Student: How does a binder grip a surface that mixes aromatic rings, charges of both signs and loops rich in asparagine and glycine? That is the problem at this site on a choice-of-anchor J domain-containing protein from the Chryseobacterium group.

The target sequence is: PYQVNADFDNERCDGAVAPTILFSDEFGTTLNATNWTAVSVTGAQVWKTSNQGTGSNYYAVMNGFANGSNENEDWLISKEIDLNGYSQFNLTFDSDVRYNGTVLKAFVTDNYSGDPTTTTWTQLSATFDTNSGAFGFVNSGNVSLNSFAGKKVRIAFKYVSTTSAANTWEIDNVKVKAKP

The starting minibinder, 93 residues long, is: MKVKASAILHDLETGEEFPAENVKYLIDANGKSYIEAVVTVPKGKYSEEDVPKVSLKVVLEIDGVVTEKDVRELDLFTQEVNGKTVLNIQAYV

Backbone model:
């Protein structure tokens, strides 16, 4: 009797080749400076890491609340990721949000200027968590980067808060994967 | 709607209590209620990793009706100000 079905093993079902990981960060106790540049355009609050709500799992977090809601524009920008040598590229990540505020946005560029405010970004369509009143990561889905095949890119997350509302956004398990 | 809110941070290990300031009661876009509050403590008394060691005791008076809540699930962010540690707290109630 067989207890393991081929559906639990993707390789048998369709002969698919496992994707190549071009970038991965599951975050640790500090924000990895090799992988990320945190740029604060406005405000005193910045992207950092935390394990609140999970006990042991670290994630990137941004919150503009500090003695009230504060105006913030803060970018979390990846290192350069080389999309040469493959034809299919997907970004995935997990996100979580609590409290009133703006929606986190994800972007990609193949021409980072060194300054997010002067860089031309392409906004990515991804599933982000919606405020449920509870901590809980939601997966982005497969976010295609195929239009950037053959380019060297950077991924970015843009957080915005105002003096009227600041929410908490968390990002985890950021991966860029490629297939021929 | 008339709302009065107060809060006290309670140390679950020692029983120490620290009154909160700037307490605000808010309702999010999904109708869920939350509190924003600020607590000043001695320098280094608590860090962001100490959420399991504390609770926020919240008293709400809404249209004359008083309710009390003991909240353990806190978002807590610290900063150092004038030789003290400031705890910036958001929490659903």
């Amino acid at each position: 009797p067989y207890q393991v079905n081929a559906d639990f093993d993707n390789e048998r079902c369709d002969g698919a080749v496992a994707p190549t990981i071009l970038f991965s960060d599951e975050f640790g106790t500090t924000l990895n400076a090799t992988n990320w540049t945190a740029v604060s355009v406005t405000g005193a609050q910045v992207w950092k890491t935390s394990n609140q709500g999970t006990g042991s799992n670290y994630y990137a977090v941004m919150n503009g609340f500090a003695n009230g809601s504060n105006e913030n524009e803060d970018w979390l920008i990846s290192k350069e990721i080389d999309l040469n040598g493959y034809s299919q590229f997907n970004l995935t990540f997990d996100s979580d949000v609590r409290y009133n505020g703006t929606v986190l946005k994800a972007f990609v560029t193949d021409n980072y200027s060194g300054d997010p405010t002067t860089t031309t970004w392409t906004q990515l369509s991804a599933t982000f968590d919606t405020n449920s009143g509870a901590f809980g990561f939601v997966n982005s889905g497969n976010v295609s980067l195929n239009s950037f095949a053959g380019k060297k890119v950077r991924i970015a997350f843009k957080y915005v808060s105002t003096t009227s509302a600041a929410n908490t956004w968390e990002i985890d398990n950021v991966k860029v994967k490629a297939k021929p | 709607m008339k709302v009065k809110a107060s809060a006290i941070l309670h140390d679950l290990e020692t029983g120490e209590e620290f009154p909160a300031e700037n307490v605000k009661y808010l309702i999010d876009a999904n109708g869920k209620s939350y509190i924003e509050a600020v607590v000043t403590v001695p320098k280094g008394k608590y860090s962001e990793e100490d959420v399991p060691k504390v609770s926020l005791k919240v008293v709400l008076e809404i249209d004359g009706v008083v309710t009390e809540k003991d909240v353990r699930e806190l978002d807590l962010f610290t900063q150092e100000v004038n030789g003290k540690t400031v705890l910036n707290i958001q929490a659903y109630v």

Tutor: It has to cover the rings while finding partners for the polar groups it takes out of water. The structures and binding effects we discuss are all model predictions, so experiments might show something different. Each candidate is built on the current lead, the best design so far, and compared with it.

Student: What does N22T+N88I do to affinity for the target?

Tutor: It sharply reduces predicted affinity. In the lead, binder Asn22 hydrogen-bonds from a loop to target Asn67, while Asn88, on a binder strand, bonds to that residue's backbone and rests against target Phe65 and Ala66. Isoleucine's side chain cannot hydrogen-bond, which may matter, but the candidate has no reliable bound structure and neither substitution can be blamed alone.

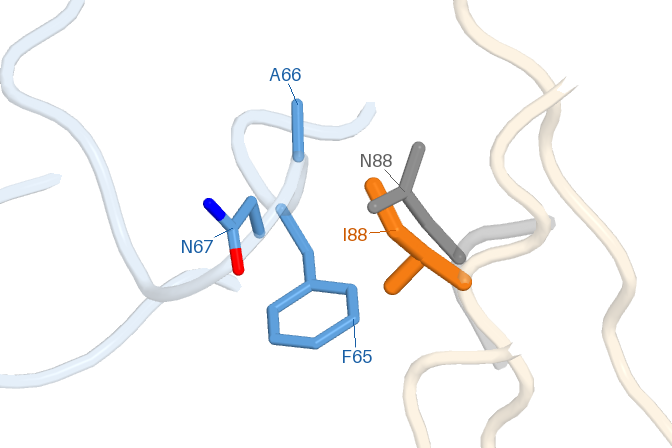
N88I is overlaid on the earlier pose near target Phe65, Ala66 and Asn67, with the old side chain gray, the new one orange and target residues blue. Each close-up shows one of several predicted models, with close polar atoms joined by dashes; the text counts only contacts that most of the models share.

Student: Is E49V+F77R predicted to improve on the current lead?

Tutor: No, it is a large step backward. The binder's loop residue Glu49 only grazes target Tyr58, but its strand residue Phe77 lies against target Lys48, Val61 and Asn63. Replacing that ring with a positive charge beside a lysine is plausibly costly, though the substitutions come together and the new contacts are uncertain.

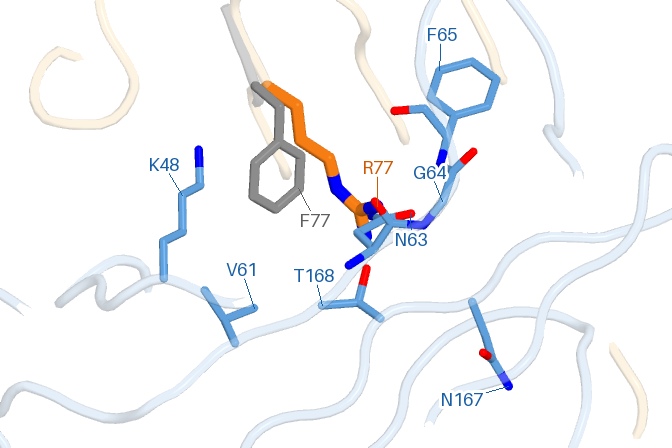
F77R is overlaid on the earlier pose among target residues including Lys48, Val61 and Asn63.

Student: Could E48T boost binding?

Tutor: No, it is expected to weaken binding greatly. Binder Glu48 reaches from a loop to form a salt bridge with target Lys48, and its backbone bonds to target Gln52. Threonine is short and neutral, so losing the charge pair may be why no convincing complex emerges.

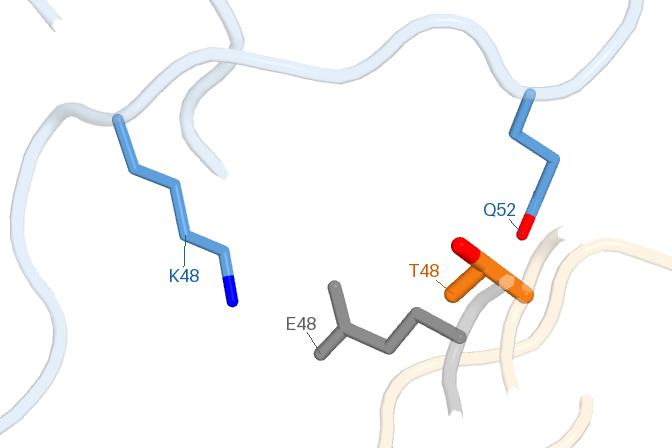
E48T is shown with target Lys48 and Gln52.

Student: Were the binder to carry I89M, how would it fare?

Tutor: Better, by prediction, so this candidate becomes the current lead. Position 89 lies on a binder strand between the interface residues Asn88 and Gln90, yet isoleucine and methionine both merely brush target Phe65. The contacts do not explain the gain.

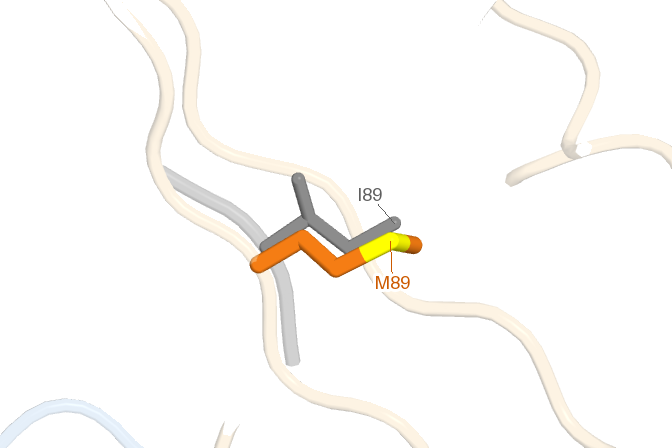
I89M is shown with no target residue near enough to be drawn.

Student: What does Q79L do to affinity?

Tutor: It lowers computed affinity a great deal. Binder Gln79, on a strand, makes only glancing contact with target Ala66, and the leucine version cannot be placed reliably. A polar amide becomes a hydrocarbon, but so slight a contact leaves the size of the loss unexplained.

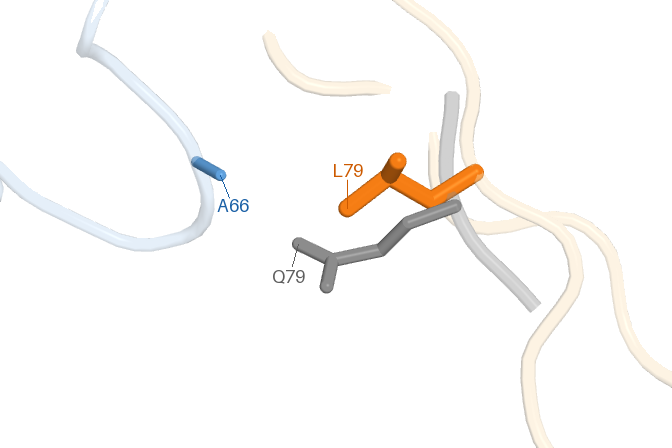
Q79L is shown with target Ala66.

Student: Is N22S predicted to be an improvement?

Tutor: No, a step backward. Binder Asn22 hydrogen-bonds to target Asn67, whereas serine holds no lasting contact, probably because it is too short. Position 22 therefore seems to matter by itself, although this does not tell us threonine's share in the earlier pair.

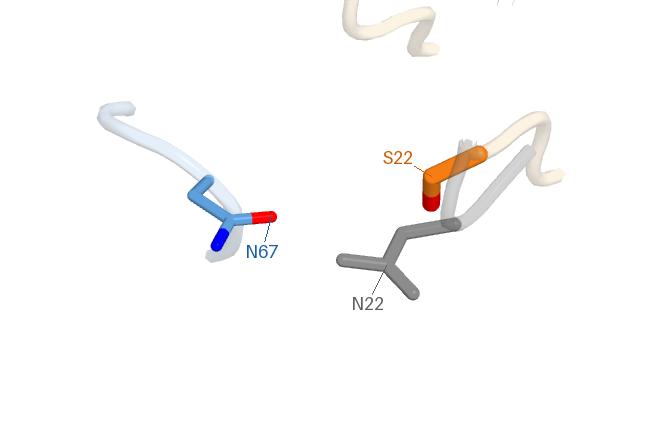
N22S is shown with target Asn67.

Student: Could Y92E strengthen binding?

Tutor: No, modelled binding is far weaker. Binder Tyr92, on a strand, lies against target Arg98, Tyr99 and Gly133 and hydrogen-bonds to the backbone of that tyrosine. Glutamate might look like a partner for the arginine, but it yields no dependable bound arrangement. The ring's broad surface apparently offers something that a charge cannot replace.

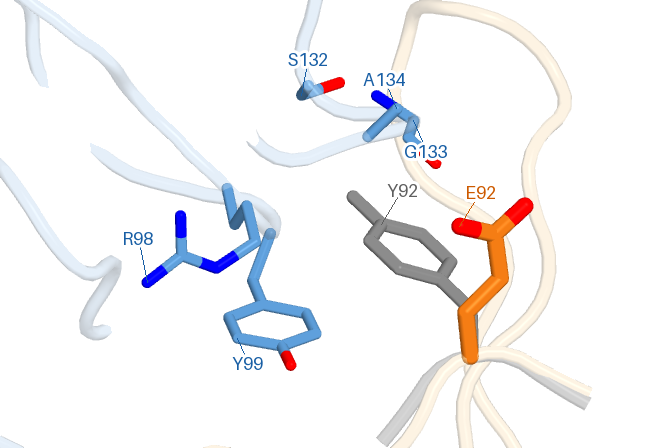
Y92E is overlaid on the earlier pose near target Arg98, Tyr99 and Gly133.

Student: How would a binder carrying Y34I+P52D fare against the current lead?

Tutor: Far worse, in the prediction. The binder's strand residue Tyr34 nestles against target Tyr99 and Asn100, hydrogen-bonding to both the side chain and backbone of the latter. Isoleucine keeps only the Tyr99 contact. In a binder loop, Pro52 touches target Gly53, while aspartate finds no steady partner. Either loss could contribute.

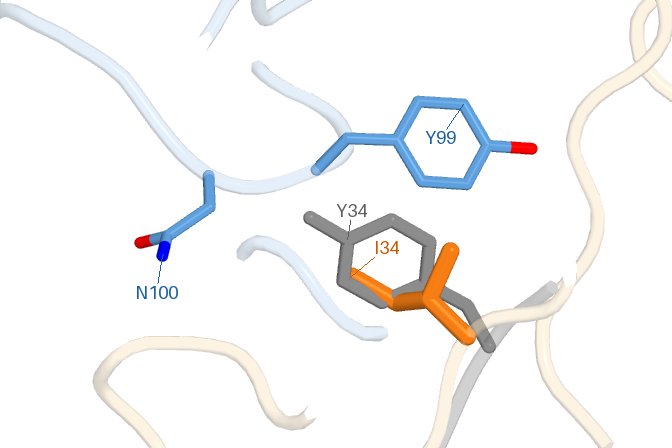
Y34I is shown with target Tyr99 and Asn100.

Student: What does E73R do to affinity?

Tutor: It raises predicted affinity, and Arg73 joins Met89 in the current lead. Glu73, in a binder loop, has no persistent target contact, but arginine settles against target Phe135. Its long chain and flat, positive guanidinium group suit an aromatic ring, which may account for the gain.

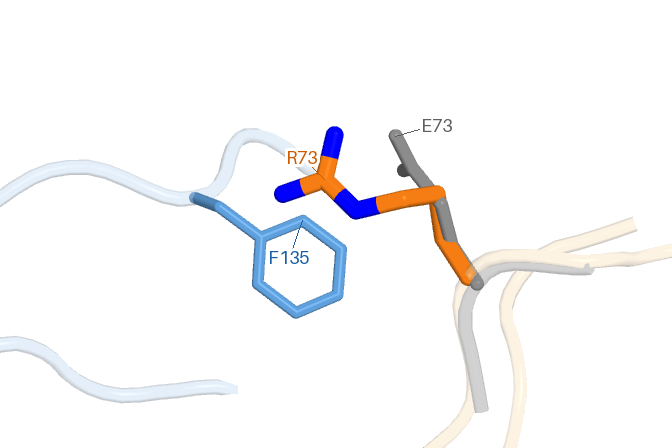
E73R is shown with target Phe135.

Student: Is R73K+D75P predicted to improve on that?

Tutor: No, it is a major setback, with no trustworthy binding geometry. Besides replacing the arginine against target Phe135, it removes binder Asp75, which forms a salt bridge with target Arg98, hydrogen-bonds to target Tyr99 and touches target Thr168. Proline also lacks a backbone amide hydrogen and could distort the strand there. The effects of the two substitutions cannot be separated.

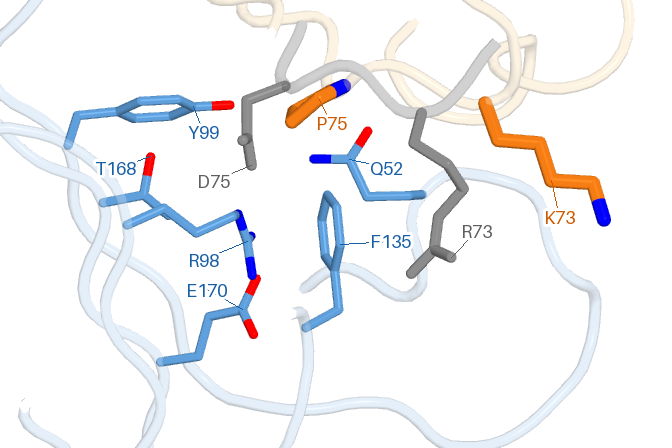
R73K+D75P is overlaid on the earlier pose near target Arg98, Tyr99, Phe135 and Thr168.

Student: Could A29S+Y34T boost binding?

Tutor: No, predicted binding falls steeply. Binder Thr34 still touches target Tyr99 but loses tyrosine's packing and hydrogen bonds with target Asn100. In the binder loop, Ser29 bonds to Asn100, where Ala29 does so through its backbone. Elsewhere, binder Ala91 gains a backbone bond to target Tyr99, while bonds from binder Ile27 to target Asn100 and from binder Gln90 to target Ala166 disappear. Both candidates lacking Tyr34 fare badly, which suggests it matters, though neither isolates it.

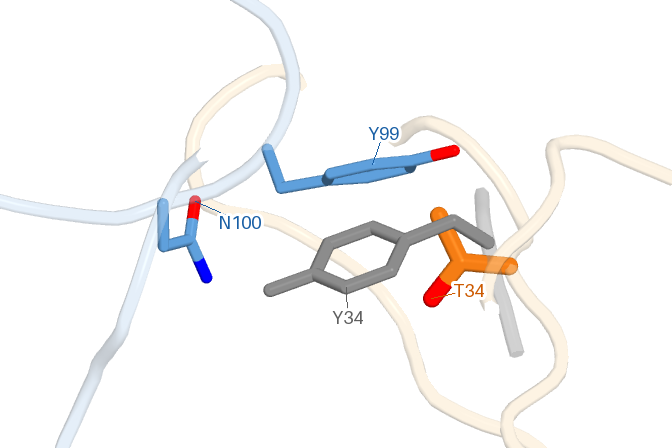
Y34T is shown with target Tyr99 and Asn100.

Student: Were the binder to carry E48D, how would it compare?

Tutor: It is predicted to be roughly on par, and the lead keeps Glu48. Aspartate is shorter but preserves the salt bridge with target Lys48. Set beside the threonine result, this suggests that negative charge matters more than exact reach in this loop.

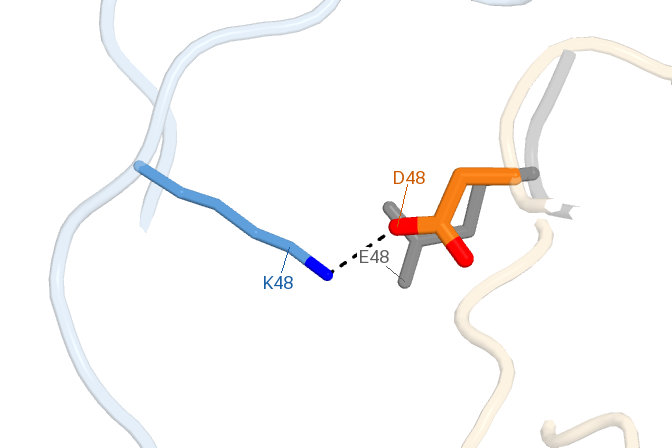
E48D is shown with target Lys48.

Student: What does E36W do to affinity?

Tutor: It greatly reduces modelled affinity. Binder Glu36, on a strand, rests against target Phe65. Tryptophan keeps that contact and adds target Gly68, while binder Asp75 loses touch with target Thr168. The bulky ring may shift the fit, but these small contact changes do not clearly explain so large a drop.

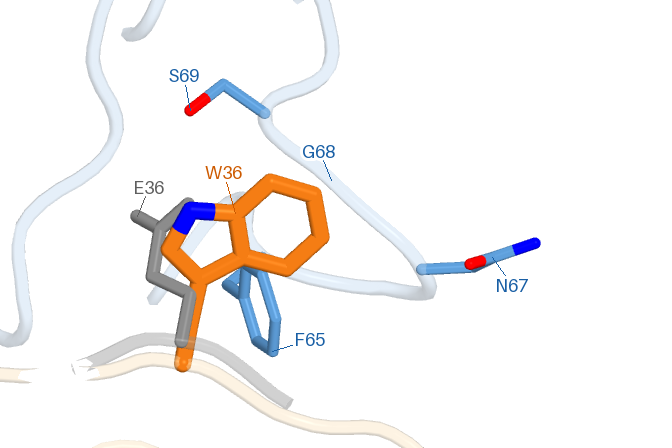
E36W is shown with target Phe65, Asn67, Gly68 and Ser69.

Student: Is V51I predicted to be an improvement?

Tutor: No, it is about equal, so Val51 stays. Either side chain in this binder loop leans on target Gln52, and the extra carbon seems to add nothing. The contact between binder Asp75 and target Thr168 disappears here too, so its loss alone is unlikely to explain the tryptophan result.

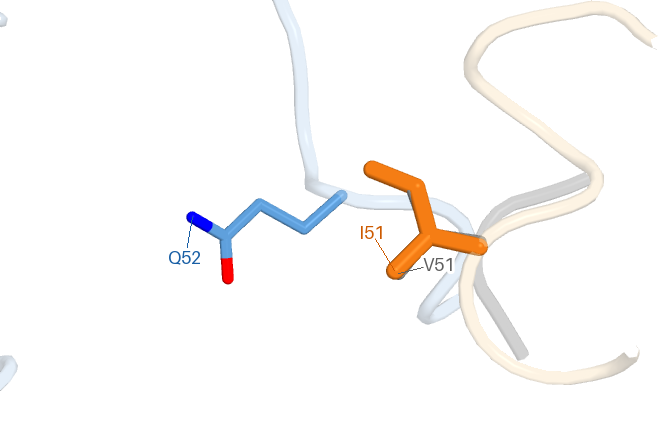
V51I is shown with target Gln52.

Student: Could D28G+N30S strengthen binding?

Tutor: Yes, it is expected to, and both substitutions enter the current lead. Binder position 28, on a strand, only skims target Asn100 before and after. In the adjoining loop, binder Asn30 bonds to the backbone of target Thr130, whereas Ser30 sits against target Ser132 and bonds to its backbone. New hydrogen bonds also link binder Lys32 to the backbone of target Gly133, and binder Asp75 to target Thr168. Flexible glycine and compact serine may let the loop settle better, but neither earns the credit alone.

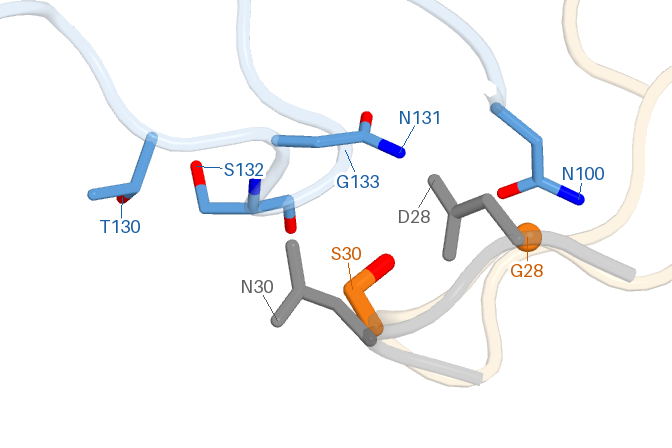
D28G+N30S is shown with target Asn100, Thr130, Asn131, Ser132 and Gly133.

Student: Which design comes out best overall?

Tutor: The one carrying D28G+N30S+E73R+I89M, which is predicted to bind far better than the start and has a confidently modelled interface.

Its sequence is: MKVKASAILHDLETGEEFPAENVKYLIGASGKSYIEAVVTVPKGKYSEEDVPKVSLKVVLEIDGVVTEKDVRRLDLFTQEVNGKTVLNMQAYV

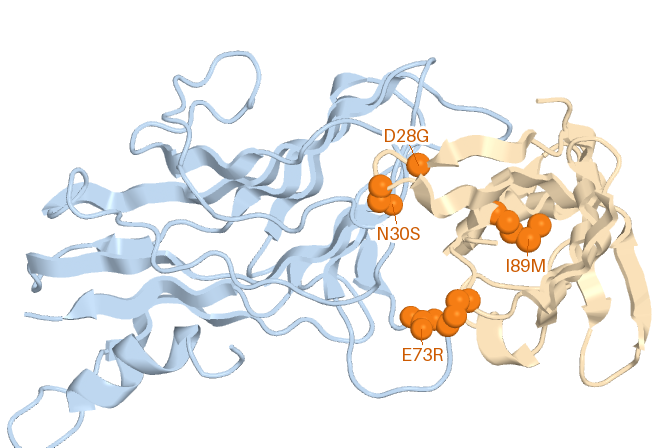
The whole final complex is shown with the target pale blue, the binder pale orange and the side chains that differ from the start as orange spheres.

Student: So what does this target want from a binder?

Tutor: The predictions favor aromatic side chains on the binder's strands: Tyr34 against target Tyr99 and Asn100, Phe77 against target Val61 and Asn63, and Tyr92 against target Arg98 and Tyr99. They also favor an acid at binder position 48 for target Lys48, and binder Asp75 for target Arg98. Among these, single substitutions support only positions 48 and 92.

Polar partners complete the modelled interface, with binder Asn22 and Asn88 bonding to target Asn67, and binder Gln90 to target Asn63, Tyr99 and Ala166. Arginine at binder position 73 is favored beside target Phe135, as are the binder's Gly28 and Ser30 together and, for unclear reasons, Met89.

The predictions argue against removing the binder's interface rings or salt bridges, shortening Asn22, or placing tryptophan at 36 or leucine at 79. They favor packing that keeps the surrounding hydrogen bonds and charge pairs in place.